Interviewer: Which surface of the target, a bacterial cupin type-2 domain protein, does this nanobody cover?

The target: MAHPYRLVTSRARIPVPGGKLIEELFGRVNTGTEGFSLAHMVAPPGWSEPAQTPSFGELTLVIRGRVRAEIAGETVDVSAGQALWTEPDQRVRYSNPFDEESEYFALCIPAFAPDLARRDAE

The starting nanobody: QVQLVESGGGSVQAGGSLRLSCAASGSISSFLFKAWFRQAPGKGREGVAVISFYTFYTDAVKGRFTISQDNAKNTLYLQMNSLKPEDTAMYYCAATKKLPDVDVLFDPEEYDYWGQGTQVTVSS

Co-folded model of the target and the binder:
Amino acid sequence: MAHPYRLVTSRARIPVPGGKLIEELFGRVNTGTEGFSLAHMVAPPGWSEPAQTPSFGELTLVIRGRVRAEIAGETVDVSAGQALWTEPDQRVRYSNPFDEESEYFALCIPAFAPDLARRDAE
Amino acid sequence: QVQLVESGGGSVQAGGSLRLSCAASGSISSFLFKAWFRQAPGKGREGVAVISFYTFYTDAVKGRFTISQDNAKNTLYLQMNSLKPEDTAMYYCAATKKLPDVDVLFDPEEYDYWGQGTQVTVSS
């Protein structure tokens, strides 16, 4: 019978260029979950990635350090203890332009998939 | 019993462009990682580009080559611009349903499915 809960005890490490750590706890790779995904992220100082226009909404919960989001012509810096929700279909660029490592969790609704992220070409 | 078939190879002068295609007999999106490798005469197979959650390129091709996929057509592509004689090789598409470590993305042993190859020849 189906269980009423799921405890994740192992994570899927997602290969990323440039030294950022991404570990999927829930999602299409580790658990086969499609309704949402949850990933643990550790971004080194100076990390950046291309802008994207995702089909999913995304919650960024910062545990340590800061994460920068460039969205709608604005710059939003998310500090430890803060959370940012980004609506689907918004062009956003995430980075860590600061001198410290950042550690955060990202929740995507629906679950992250590469074709839903719609990243700009480099 | 997924099959991968490359096409689009040929001869071109240096500075030219070619677009390689890799048609999959099954769903290309069922693979977690898809890649292009190449092999020059007398050399081992070397990685060129990988597509998955992100794209990855070797230094030799970064800025000149672009990997992409079209899930509706079950096709992987390699757009090759500013071609050099050093790019002359047999080009292979490869895929895996496994999650390789970032350190071994360009290791041919991490890929379970392979095409037969398409020749690219770049003349001076």

Designer: Mostly loops, with nonpolar side chains amid charged ones. All structures and outcomes here are model predictions, untested by experiment. Numbering runs sequentially along each chain, without an antibody scheme. Each variant is built on and compared with the reference, the best design so far.

Interviewer: What happens with binder Leu32 to Ile, Tyr54 to Arg and Phe56 to Gly?

Designer: Predicted affinity is far lower. In CDR1, Leu32 originally touches target Val29, while the two CDR2 rings cover target Val16 and Pro17, and Tyr54 hydrogen-bonds to target Glu49. The variant cannot be placed reliably. Losing both rings is a plausible cause, but no substitution is isolated.

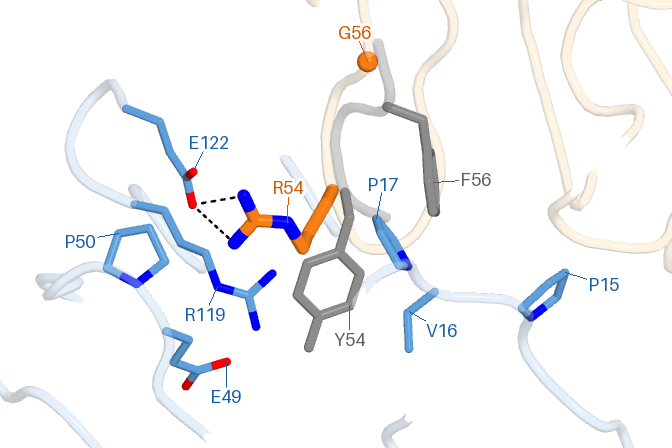
Tyr54 to Arg and Phe56 to Gly near target Pro15, Val16, Pro17 and Glu49, with old side chains gray, new ones orange and target residues blue. Each close-up shows one of several predicted models, with close polar atoms joined by dashes; a bond that most other predictions lack is treated as absent in the text.

Interviewer: And Leu32 to Val alone?

Designer: A large predicted loss, with no dependable binding arrangement. Valine is shorter and branches nearer the backbone, so it may fail to reach target Val29.

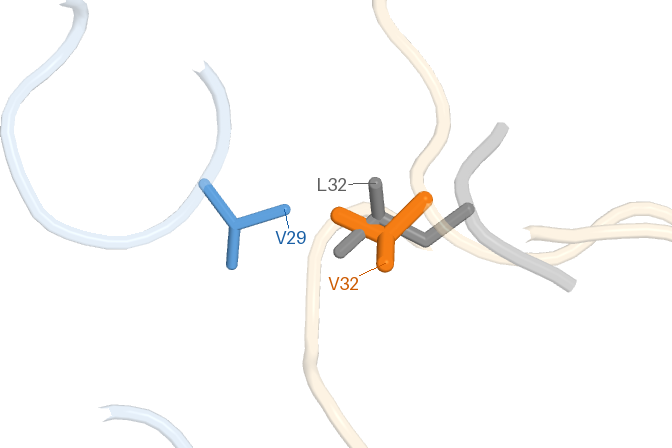
Leu32 to Val beside target Val29.

Interviewer: Phe56 to Glu, with Pro100 to Asp and Val102 to Arg in CDR3?

Designer: Computed binding goes down sharply. All three original residues meet target Pro15, though Pro100 only grazes it, and the variant's placement is uncertain. Three new charges may suit this nonpolar patch poorly.

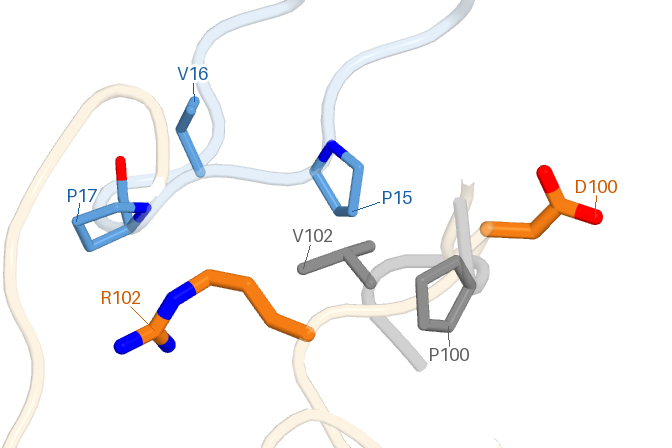
Val102 to Arg and Pro100 to Asp near target Pro15, Val16 and Pro17.

Interviewer: What about Glu109 to Ser?

Designer: It scores level with the reference and is not kept. Neither side chain at this CDR3 position makes lasting contact with the target.

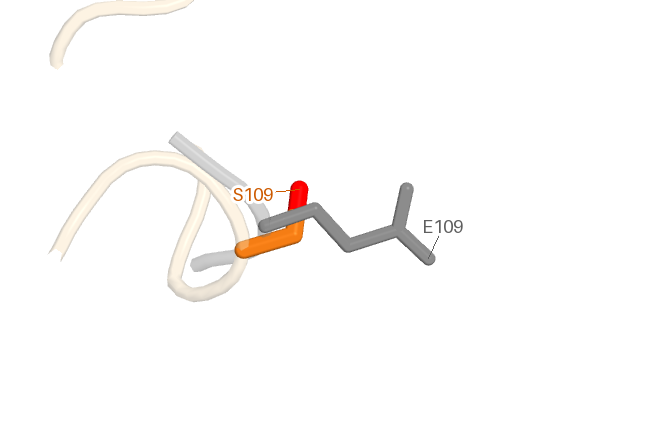
Glu109 to Ser, with no target residue nearby.

Interviewer: Val102 to Lys?

Designer: Predicted affinity is higher, and this becomes the reference. Lysine keeps valine's contact with target Pro15, adds Val16, and hydrogen-bonds to the target backbone at Val16 and Gly18. Its hydrocarbon stem probably preserves the packing while its amine reaches backbone oxygens. Arginine appeared here only alongside other substitutions, so its own effect is unknown.

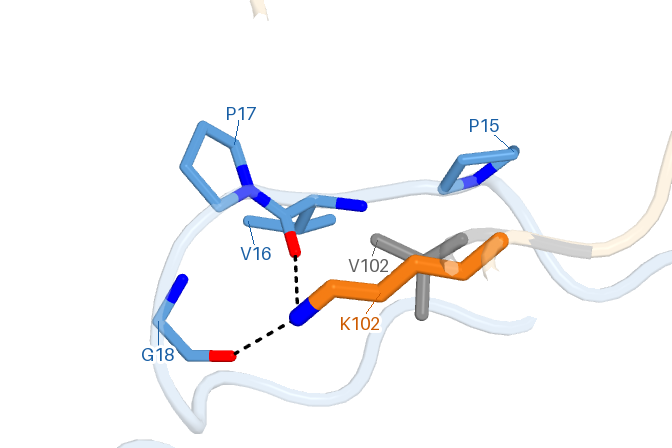
Val102 to Lys beside target Pro15 through Gly18.

Interviewer: Phe33 to Ala, in CDR1?

Designer: That comes out ahead in the prediction and is carried forward. The ring's contact with target Pro15 disappears, while binder Leu99 gains one there. Removing bulk may let CDR3 settle against that loop.

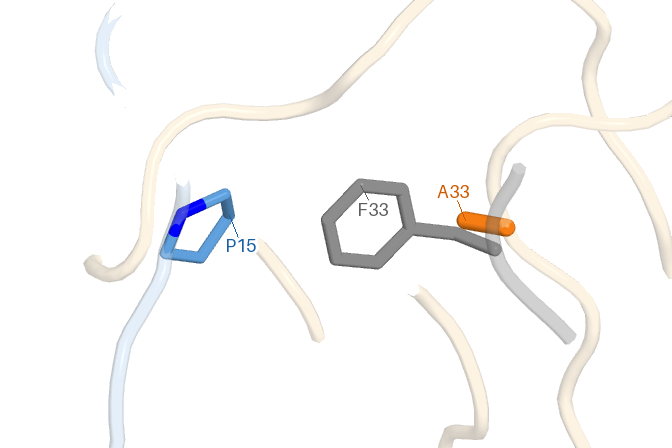
Phe33 to Ala near target Pro15.

Interviewer: How does Tyr54 to Glu fare?

Designer: It scores far below the reference. Tyrosine lies against target Val16, Pro17, Ile22 and Arg119, whereas glutamate yields no trustworthy pose. A small, charged group probably cannot replace a broad ring on this largely nonpolar surface, even with an arginine nearby.

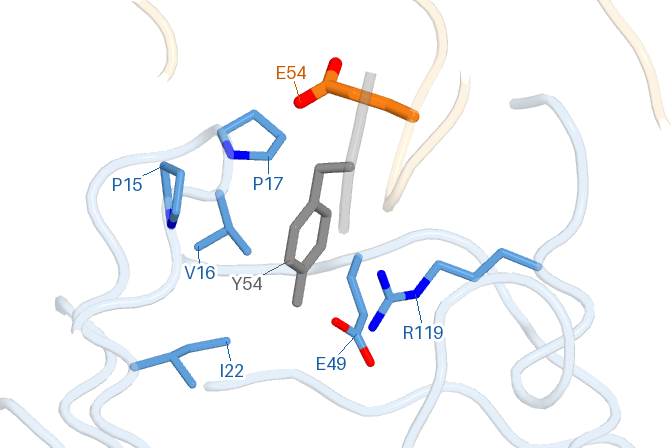
Tyr54 to Glu among target Val16, Pro17, Ile22 and Arg119.

Interviewer: And Tyr54 to Phe?

Designer: Computed binding is about unchanged, so tyrosine stays. Phenylalanine touches the same target residues, suggesting that the ring matters more than the hydroxyl.

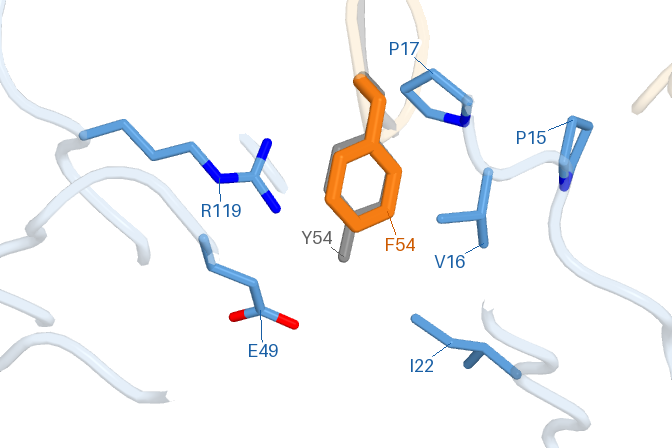
Tyr54 to Phe among target Val16, Pro17, Ile22, Glu49 and Arg119.

Interviewer: Next door, Phe53 to Glu?

Designer: The predicted loss is large. Phenylalanine rests against target Ile14, Val29, Phe112 and Pro114. Glutamate retains all but Val29, along with the backbone hydrogen bond to target Arg119, but sits close to target Glu24. Repulsion and the cost of burying a charge are likely explanations.

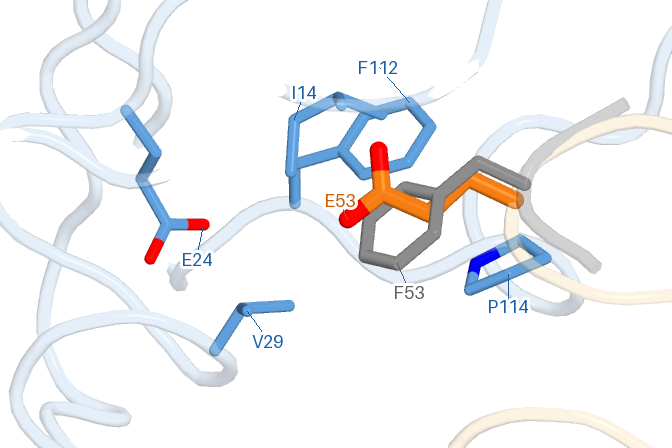
Phe53 to Glu near target Ile14, Glu24, Val29, Phe112 and Pro114.

Interviewer: What of Lys98 to Pro, Pro100 to Thr and Asp103 to Glu, all in CDR3?

Designer: Computed binding goes up, and all three enter the reference. Positions 98 and 103 have no stable target contact before or after, while position 100 goes from brushing target Pro15 to brushing Arg13. Elsewhere, binder Ser29 gains target Arg28, and binder Leu32 gains target Ile14 and Pro15. Binder Phe53 loses target Val29 and Pro114, and binder Leu99 loses target Ile14. A reshaped CDR3 may shift the whole fit, but no single substitution can be credited.

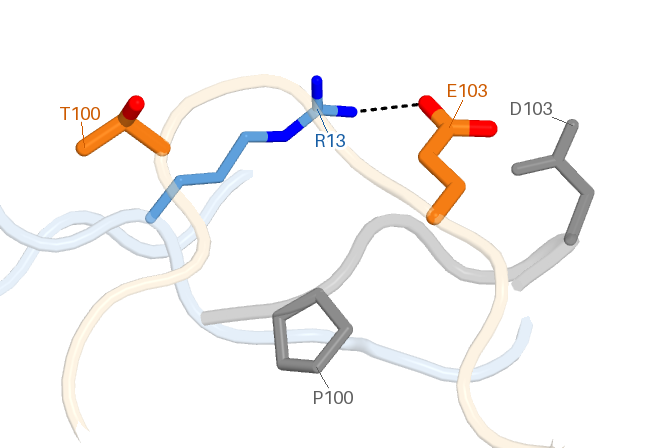
Pro100 to Thr and Asp103 to Glu near target Arg13, with the old binder laid onto the new pose.

Interviewer: Lys34 to Met, Glu103 to Asp and Asp107 to Ser?

Designer: This variant falls far behind in the prediction. None of these CDR1 and CDR3 positions steadily touches the target in either form. In the binder framework, Gln69 loses its hydrogen bond to target Asp115 while Asn71 gains one. The contacts do not explain so large a drop.

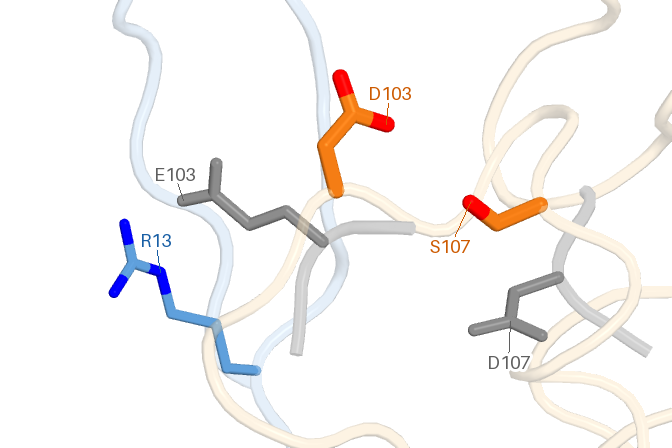
Glu103 to Asp and Asp107 to Ser, with target Arg13.

Interviewer: Val104 to Lys?

Designer: Predicted affinity is much the same, and valine stays. Neither residue engages the target from this CDR3 position.

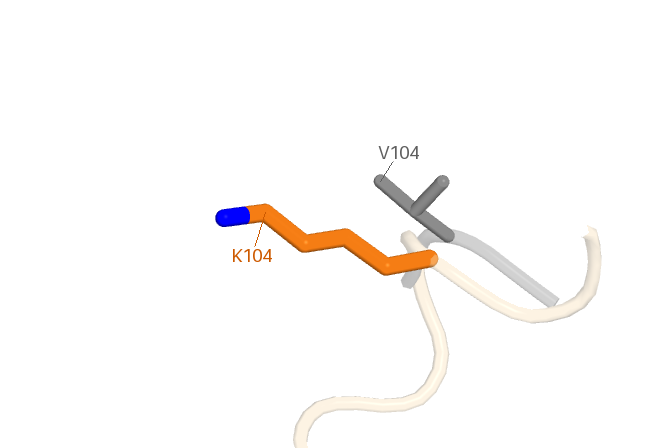
Val104 to Lys, with no target residue close enough to draw.

Interviewer: How about Ser29 to Asp, Ile51 to Leu and Lys97 to Gln?

Designer: Predicted affinity is much lower. In CDR1, Asp29 adds a salt bridge to serine's contact with target Arg28, but also approaches the negative target Asp115. Position 51 in CDR2 still meets target Pro114. In CDR3, position 97 loses a faint contact with target Val29, and Leu105 leaves target Pro15. Repulsion may offset the salt bridge, though any of the substitutions could be responsible.

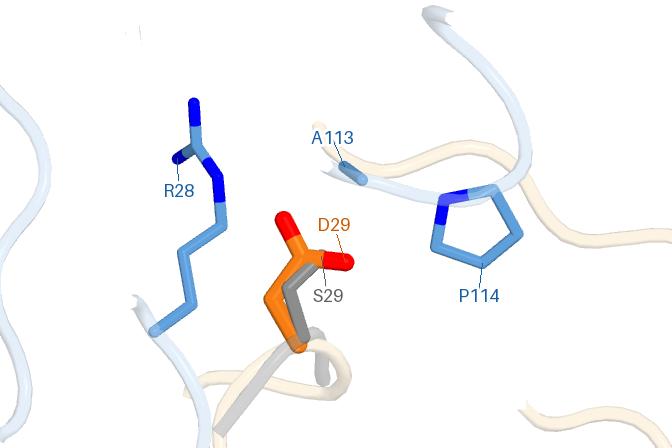
Ser29 to Asp near target Arg28, Ala113 and Pro114.

Interviewer: Phe106 to Tyr?

Designer: There is no clear predicted gain or loss, and the reference stands. With or without the hydroxyl, this CDR3 ring has no persistent target contact.

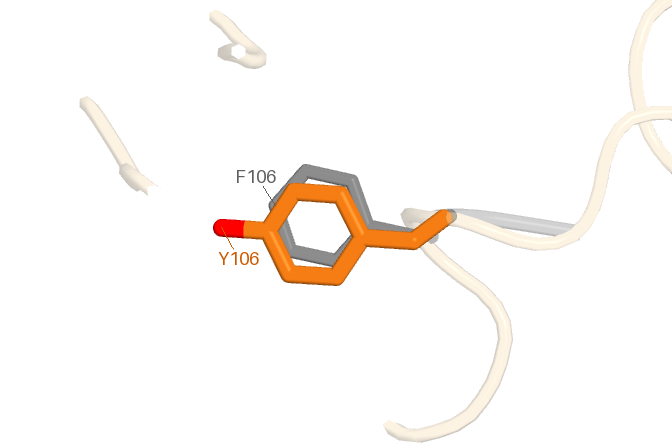
Phe106 to Tyr, with no target residue in range.

Interviewer: Thr58 to Ala?

Designer: It scores about even and is dropped. Neither residue at this CDR2 position holds a contact with the target.

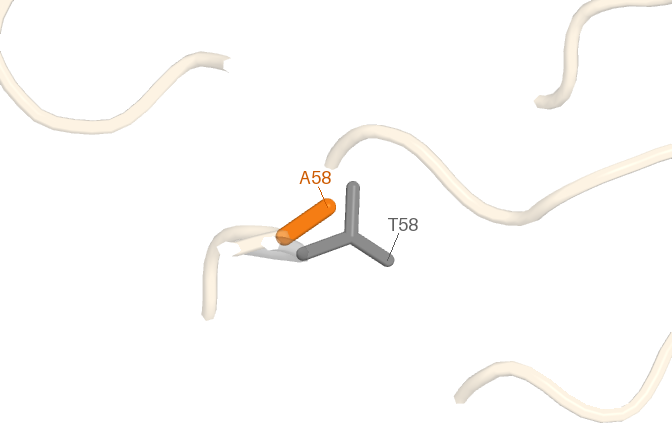
Thr58 to Ala, with no target residue nearby.

Interviewer: What does Phe56 to Leu do?

Designer: Computed binding goes down. Phenylalanine spans target Pro15, Val16 and Pro17, while leucine reaches only Pro17. Among other shifts, binder Leu32 loses target Val29, and binder Phe53 loses target Ile14. A flat ring may fit this proline-rich loop better than a branched chain.

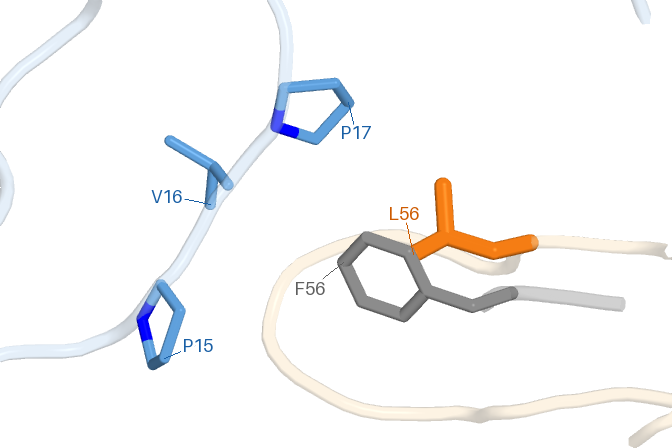
Phe56 to Leu beside target Pro15, Val16 and Pro17.

Interviewer: And Phe56 to Tyr?

Designer: It comes out level in the prediction, so phenylalanine stays. Tyrosine also touches only target Pro17, so narrower coverage alone cannot explain leucine's result. Here binder Leu32 and Phe53 keep their partners, and binder Tyr54 loses target Pro17 but gains a hydrogen bond to target Lys20. An aromatic ring at 56 may help support the surrounding interface.

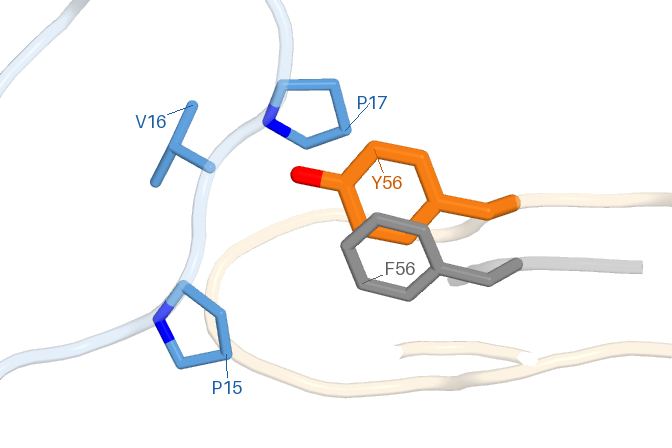
Phe56 to Tyr beside target Pro15, Val16 and Pro17.

Interviewer: Which design is best overall?

Designer: The one carrying Phe33 to Ala, Lys98 to Pro, Pro100 to Thr, Val102 to Lys and Asp103 to Glu. Its predicted affinity is far higher than the starting nanobody's, and its interface is modelled with confidence.

Its sequence: QVQLVESGGGSVQAGGSLRLSCAASGSISSFLAKAWFRQAPGKGREGVAVISFYTFYTDAVKGRFTISQDNAKNTLYLQMNSLKPEDTAMYYCAATKPLTDKEVLFDPEEYDYWGQGTQVTVSS

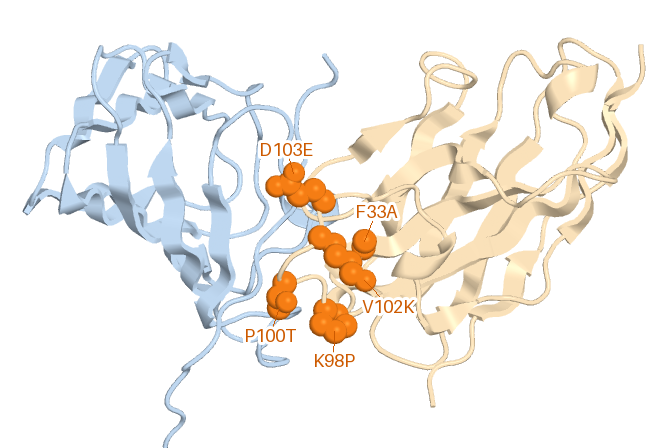
The final complex, with the target pale blue, the binder pale orange and side chains that differ from the start as orange spheres.

Interviewer: So what does this target want from a binder?

Designer: The predictions favor nonpolar cover for the target loop from Ile14 to Pro17, chiefly by CDR2 rings. Binder Phe53 meets target Ile14, Ile22 and Phe112, while binder positions 54 and 56 each accept phenylalanine or tyrosine. They also favor leucine at binder position 32, reaching target Val29, a small residue at 33, and lysine at 102 to bond with the target backbone. Binder Pro98, Thr100 and Glu103 are supported only as a set.

They argue against glutamate at binder positions 53 or 54, valine at 32 and leucine at 56. Single substitutions away from the interface make little predicted difference, but combined ones can be costly even without touching the target.